The target was an acetyltransferase from Alphaproteobacteria.

Target sequence: MSALTIRKLTAAEADAKQSELADVLVDAVANGASVNFMTGFTHDEALVFWRGQIDGVASGDRSLLAASDGRSIVGTVIVYFMQQPNQPHRAEIGKMLVHSSLRRQGLGRRLLEAAEAEALAAGRTLLMLDTETGSAGDKLYRACGWIEFGKVPGHAYRPGGKLATTTFFYKNLSETHRAPPARG

Starting minibinder sequence: DFFDMSFFGHGYWVTPDFERRQLRRMRKRFEFRLARASPRERRELRRRYRRDLREFRREIREARREQRRRR

Predicted starting complex, target first:
Amino acid sequence: MSALTIRKLTAAEADAKQSELADVLVDAVANGASVNFMTGFTHDEALVFWRGQIDGVASGDRSLLAASDGRSIVGTVIVYFMQQPNQPHRAEIGKMLVHSSLRRQGLGRRLLEAAEAEALAAGRTLLMLDTETGSAGDKLYRACGWIEFGKVPGHAYRPGGKLATTTFFYKNLSETHRAPPARG
Amino acid sequence: DFFDMSFFGHGYWVTPDFERRQLRRMRKRFEFRLARASPRERRELRRRYRRDLREFRREIREARREQRRRR
Repeated sequence: MSALTIRKLTAAEADAKQSELADVLVDAVANGASVNFMTGFTHDEALVFWRGQIDGVASGDRSLLAASDGRSIVGTVIVYFMQQPNQPHRAEIGKMLVHSSLRRQGLGRRLLEAAEAEALAAGRTLLMLDTETGSAGDKLYRACGWIEFGKVPGHAYRPGGKLATTTFFYKNLSETHRAPPARG
Repeated sequence: DFFDMSFFGHGYWVTPDFERRQLRRMRKRFEFRLARASPRERRELRRRYRRDLREFRREIREARREQRRRR
């Protein structure tokens, strides 16, 4: 079993590793992950995608966490910090990817926990995400205390062209207070 | 582009803090790209950045004018 470490990457580090990031995304699409890309998705297209994400890391509007087995990146998660003036407390989580060779080894849970900690450290207490209904992610988020607030049939296509349902979740990291808003 | 103009035109209240944050984000993104650009690419990046700054400043002025009318 490889020793797996999870780190937040700087924009410069992510840029230096963009080919490894592209490999994980290509793997995910090839294995049917609903991550906004269709069949025929290329490594060069994955590089274009990651360059955009890395720009966002550089500007400070998102954090990229990566899992490494000591040789290459084998998993990712992105924490998106909401930039709308009325949403400084919010983040969204996306691009939760685990290379197919390492699935079912608990890496997804570790990445999610790291993403929640990163969001909290940045002062973001209300988190949202979505995933394909019935996916491993759907099961994982429920097990980790995320609360479903809806399902949308036909929300997105799978890479192979079939429509799928999306489940939407939230988690309140200050969670405990269930207190009414302090002032209206 | 260095700035997402979709924030404007929706009645959002622009504050000095919002303006400072967005200018910082634009600058950080520009500096990151510039450090990795070839000499030929740098000239074009500087042009794009200056254009985006002008557009951003214009939108801020317009948004503040609208805020004053609402007061």

All structures and binding effects described here were computed, and none was measured.

The first candidate carried R42Q in the binder's second helix, where the arginine had no steady contact with the target. Predicted affinity was essentially unchanged. The glutamine also stayed out of the interface, and the starting design was kept.

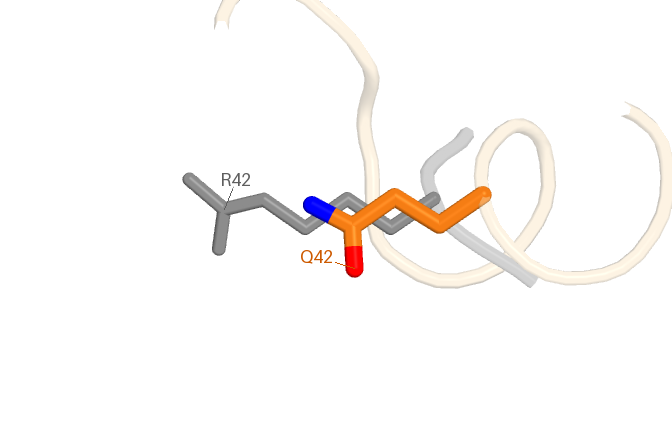
R42Q, with no target residue near enough to draw; close-ups show old side chains in gray, new ones in orange and target residues in blue. Only one of the repeated predictions is pictured each time, with dashes for its possible hydrogen bonds; the description keeps to bonds found in a majority of the models.

The next candidate combined F32M and R36H in the first helix. F32 had packed against target A11, I54 and A58, and R36 had formed a salt bridge with target D15. Predicted affinity fell sharply, and the binder could not be placed with confidence. Methionine lacks the flat, rigid ring, and histidine is short and mostly uncharged, so either mutation could have been responsible.

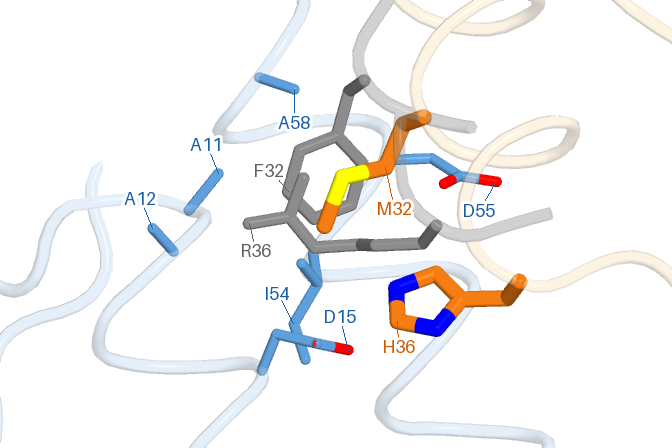
F32M and R36H near target A11, D15, I54 and A58.

R29T and R33N shortened two arginines in the same helix. R29 had touched target D55, hydrogen-bonded to S59 and paired with D61, while R33 had formed a salt bridge with D55. This candidate scored far below the starting design and had no reliable pose. Losing both reach and positive charge beside two aspartates was a plausible cause, although the mutations could not be separated.

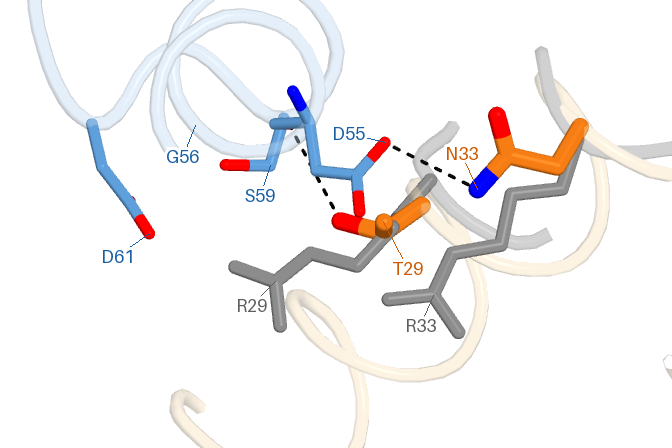
R29T and R33N near target D55, S59 and D61.

R71Q altered the binder's last residue, which had no lasting target contact. The mutation was predicted to be harmless but brought no gain. Q71 likewise stayed clear of the target and was not carried forward.

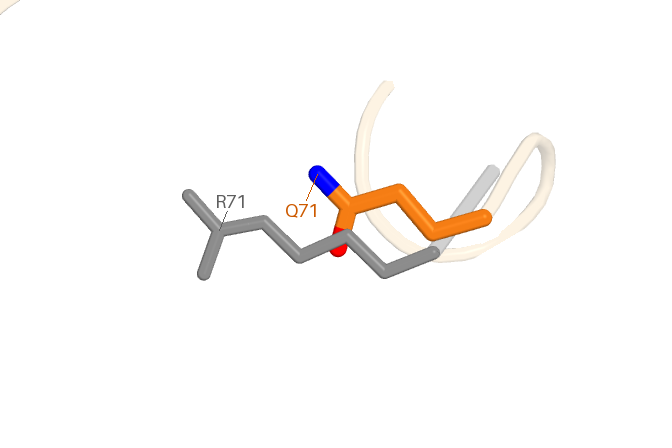
R71Q, with no target residue within drawing range.

R29L replaced only the arginine that touched target D55, S59 and D61. Predicted affinity rose, making this the best design so far. Leucine packed against D55 and gave up both the hydrogen bond and the salt bridge. Those polar contacts may have been worth little once the cost of shedding water and ordering a flexible arginine was paid, whereas leucine offered a compact nonpolar surface.

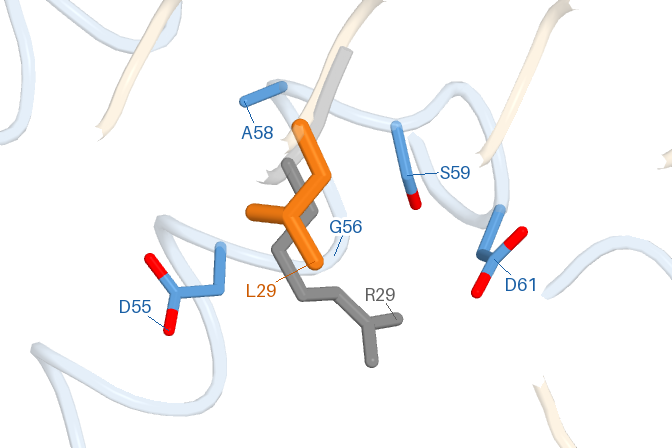
R29L near target D55, S59 and D61.

L29N then exchanged the leucine resting on target D55 for a polar residue of similar size. Predicted affinity was much lower, and no dependable binding mode emerged. Asparagine has little nonpolar surface and favors helices less than leucine or arginine, and either property could have mattered.

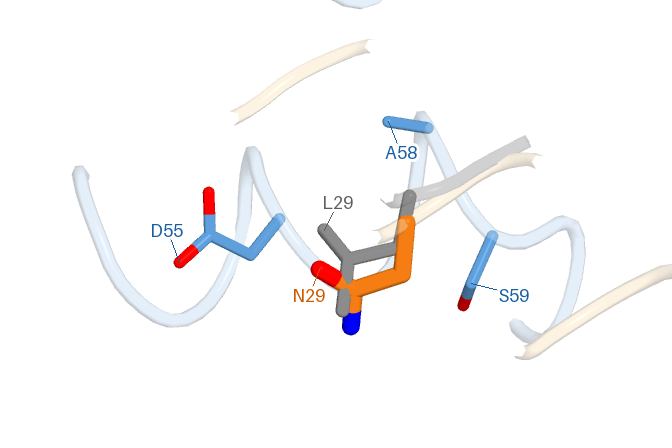
L29N near target D55, A58 and S59.

In the best design so far, binder K28 lay against target S59, and the next candidate carried K28R. The two designs scored about equally. Arginine made the same contact, as might be expected of another long, positive side chain, and lysine was retained.

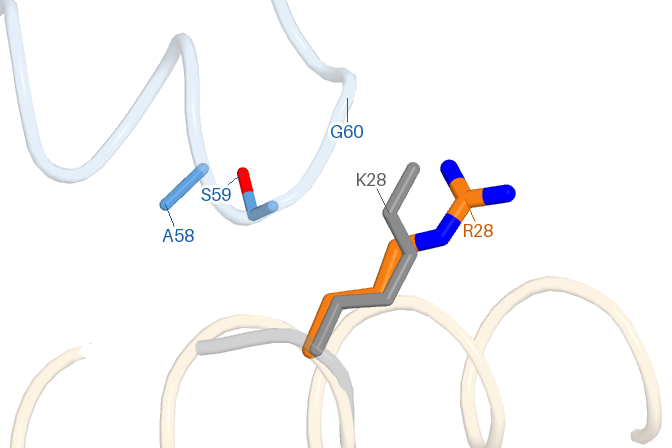
K28R near target A58, S59 and G60.

R25S cut back a binder arginine that packed on target S59 and Q83, hydrogen-bonded to Q83 and formed a salt bridge with D61. The mutation was predicted to be very harmful, leaving the pose uncertain. Serine was probably too short to span these two target loops and the adjoining helix end.

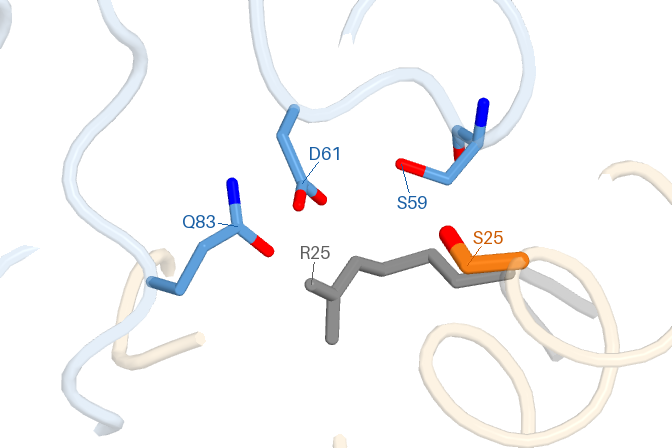
R25S laid onto the earlier design's pose, near target S59, D61 and Q83.

F7L and W13N both lay in the binder's N-terminal loop. F7 had packed against target Q83 and Q84, and W13 had only grazed P85. The candidate scored above the best design so far and replaced it, with both mutations kept. L7 and N13 made much the same contacts as their predecessors, but binder Q22 gained a hydrogen bond to target Q83. Smaller side chains may have let the binder settle differently against this target loop, though neither mutation could be credited alone.

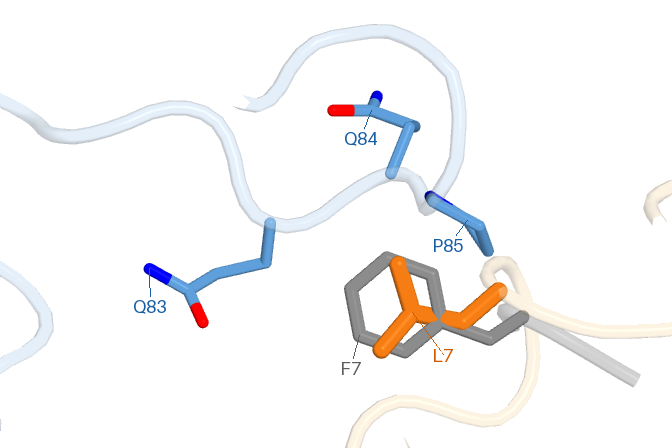
F7L near target Q83, Q84 and P85.

R25V and L29Y came together. R25 had contacted target S59 and paired with D61, and L29 had rested on D55. Predicted affinity dropped steeply, with no convincing placement of the binder. Given the result for R25S, losing the arginine may have been enough, so the effect of tyrosine remained unknown.

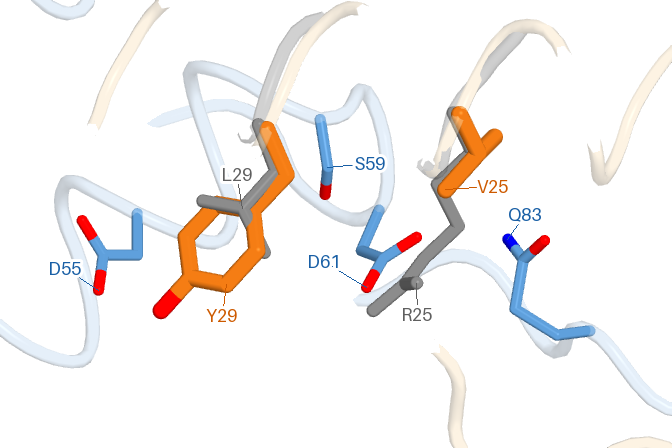
R25V and L29Y laid onto the earlier design's pose, near target D55, S59, D61 and Q83.

Another candidate paired F32V with R33F, removing the ring that covered target A11, I54 and A58 and the salt bridge to D55. It scored far below the best design so far, and its pose was unresolved. Valine probably covered too little of the hydrophobic patch, and phenylalanine offered the aspartate no charge, but their separate costs were unclear.

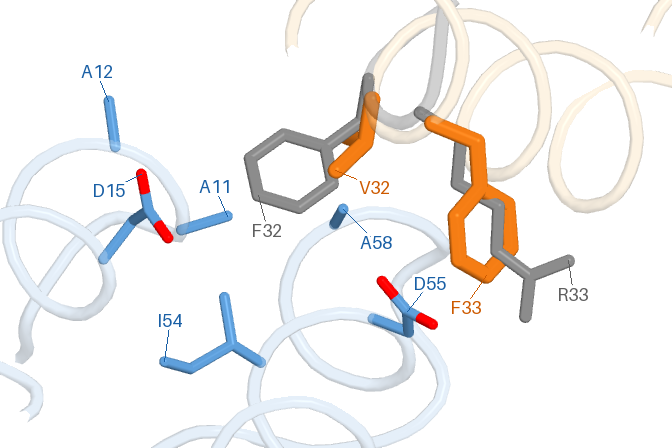
F32V and R33F laid onto the earlier design's pose, near target A11, I54, D55 and A58.

L29R restored arginine in place of the leucine touching target D55, and E59L changed a residue in the binder's second helix that had no stable target contact. Predicted affinity was lower. R29 again hydrogen-bonded to target S59 and paired with D61, but it also approached the like-charged target R62. Binder L59 stayed off the interface, and F32 gained a contact with target D15. The result agreed with the earlier preference for leucine at position 29, although E59L may have contributed.

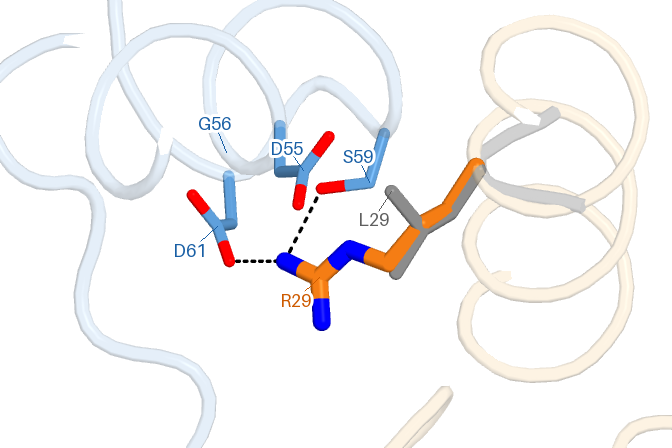
L29R near target D55, S59 and D61.

R36K substituted the binder arginine that paired with target D15. Predicted affinity held steady. Lysine preserved the salt bridge and also packed against D15, suggesting that either positive side chain could serve. R36 was retained.

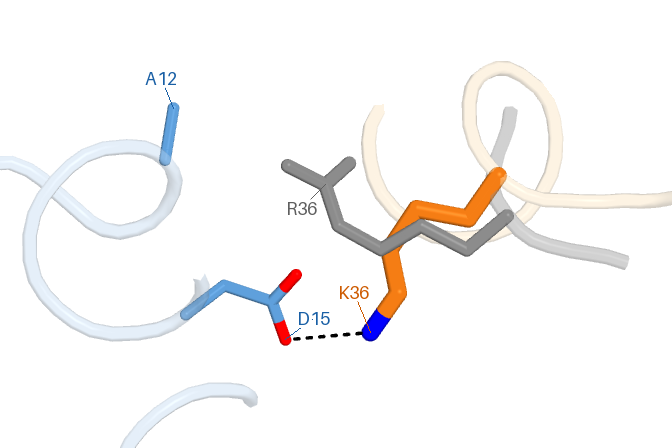
R36K near target A12 and D15.

F18Y and Q22T changed two residues of the first helix, where F18 packed on target P85 and Q22 hydrogen-bonded to Q83. Together they were predicted to be harmful. Tyrosine kept the proline contact, but the shorter threonine no longer engaged the target. The lost hydrogen bond was a likely cause, though a cost from the tyrosine hydroxyl could not be excluded.

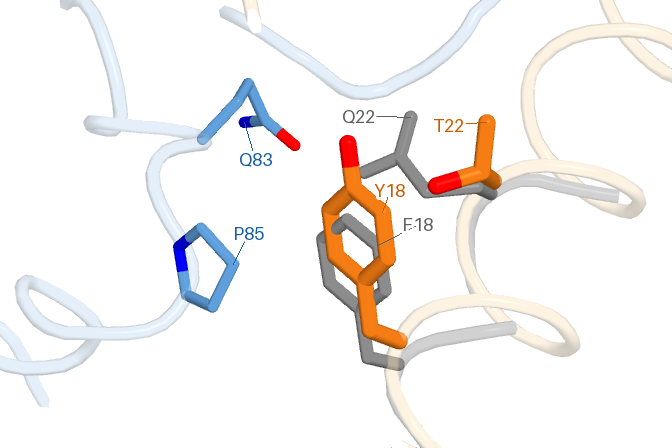
F18Y and Q22T near target Q83 and P85.

F18W enlarged the ring lying against target P85. Predicted affinity rose substantially, and this candidate became the best design so far. Tryptophan still packed on P85 and added a hydrogen bond to the backbone of target Q83. Its indole probably suited the site by offering both a broad face for the proline and an NH donor. Binder R25 meanwhile traded its salt bridge with D61 for a hydrogen bond to the backbone of target G60, coming close to the positively charged target R124.

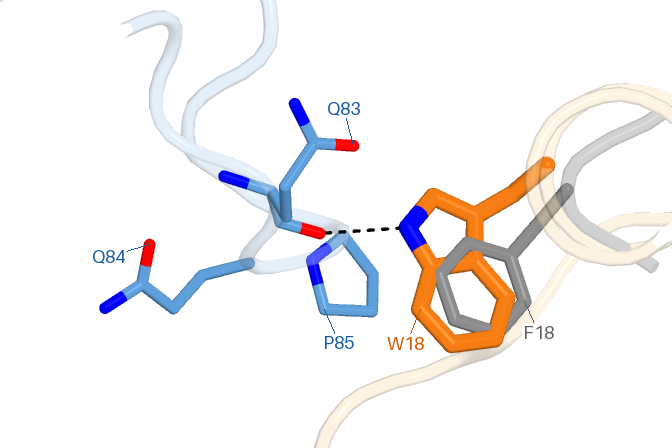
F18W near target Q83, Q84 and P85.

M5P and L7F altered the N-terminal loop, where M5 had no consistent target contact and L7 touched Q83 and Q84. Predicted affinity fell. P5 remained off the target and F7 touched the same glutamines, but binder Y12 lost its contact with Q84 and V14 gained one with P85. R25 returned to target D61, leaving G60 and R124. These shifts suggested a rearranged loop, which either the rigid proline or the larger ring could have caused.

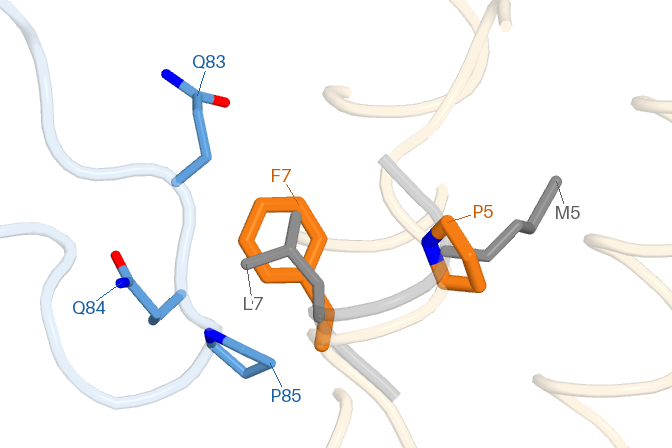
M5P and L7F near target Q83, Q84 and P85.

R25L replaced the arginine that packed on target S59 and Q83, hydrogen-bonded to Q83 and the G60 backbone, and sat near R124. Predicted affinity was far lower, and no trustworthy pose was found. Any relief of repulsion from R124 apparently failed to offset the lost reach and hydrogen bonds, in keeping with the serine and valine candidates.

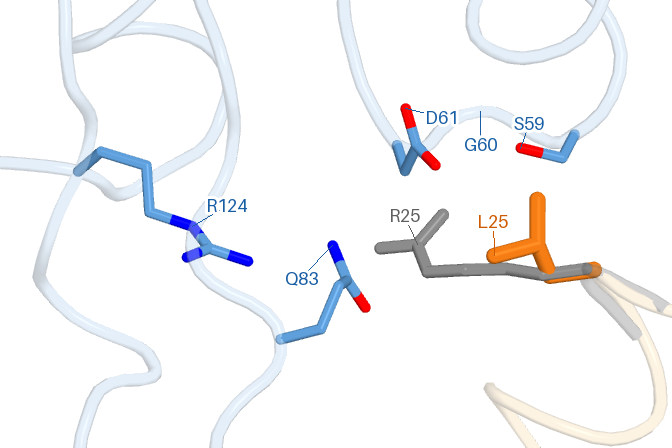
R25L laid onto the earlier design's pose, near target S59, G60, D61, Q83 and R124.

The best design overall carried F7L, W13N, F18W and R29L. It had a confidently modelled interface, and its predicted affinity was far higher than that of the starting design.

Final sequence: DFFDMSLFGHGYNVTPDWERRQLRRMRKLFEFRLARASPRERRELRRRYRRDLREFRREIREARREQRRRR

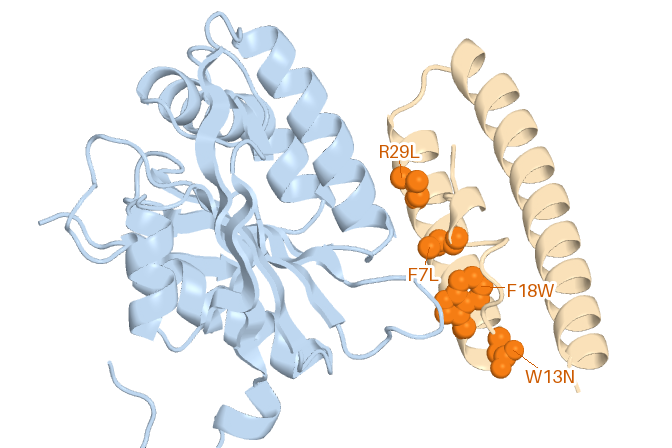
The final complex, with the target in pale blue, the binder in pale orange and side chains that differ from the start as orange spheres.

The predictions favored a binder that laid its first helix and N-terminal loop across two regions of the target. At the target loop from Q83 to N86, they favored tryptophan at binder position 18 for proline packing and a backbone hydrogen bond, supported by Q22 reaching Q83 and by packing from L7 and Y12. Position 25 called for arginine, long and able to donate hydrogen bonds, even without a salt bridge to D61.

Along the target helices, the favored arrangement was a nonpolar leucine at binder position 29 against D55 and S59, an aromatic F32 over A11, I54 and A58, and positive side chains at 33 and 36 facing D55 and D15. Lysine served as well as arginine at 36, while the support for F32, R33, Q22 and L7 came only from paired mutations. The predictions argued against short or purely nonpolar residues at 25, asparagine at 29, and shrinking F32 while removing a neighboring positive charge. Glutamine at 42 or 71, away from the interface, made no appreciable predicted difference.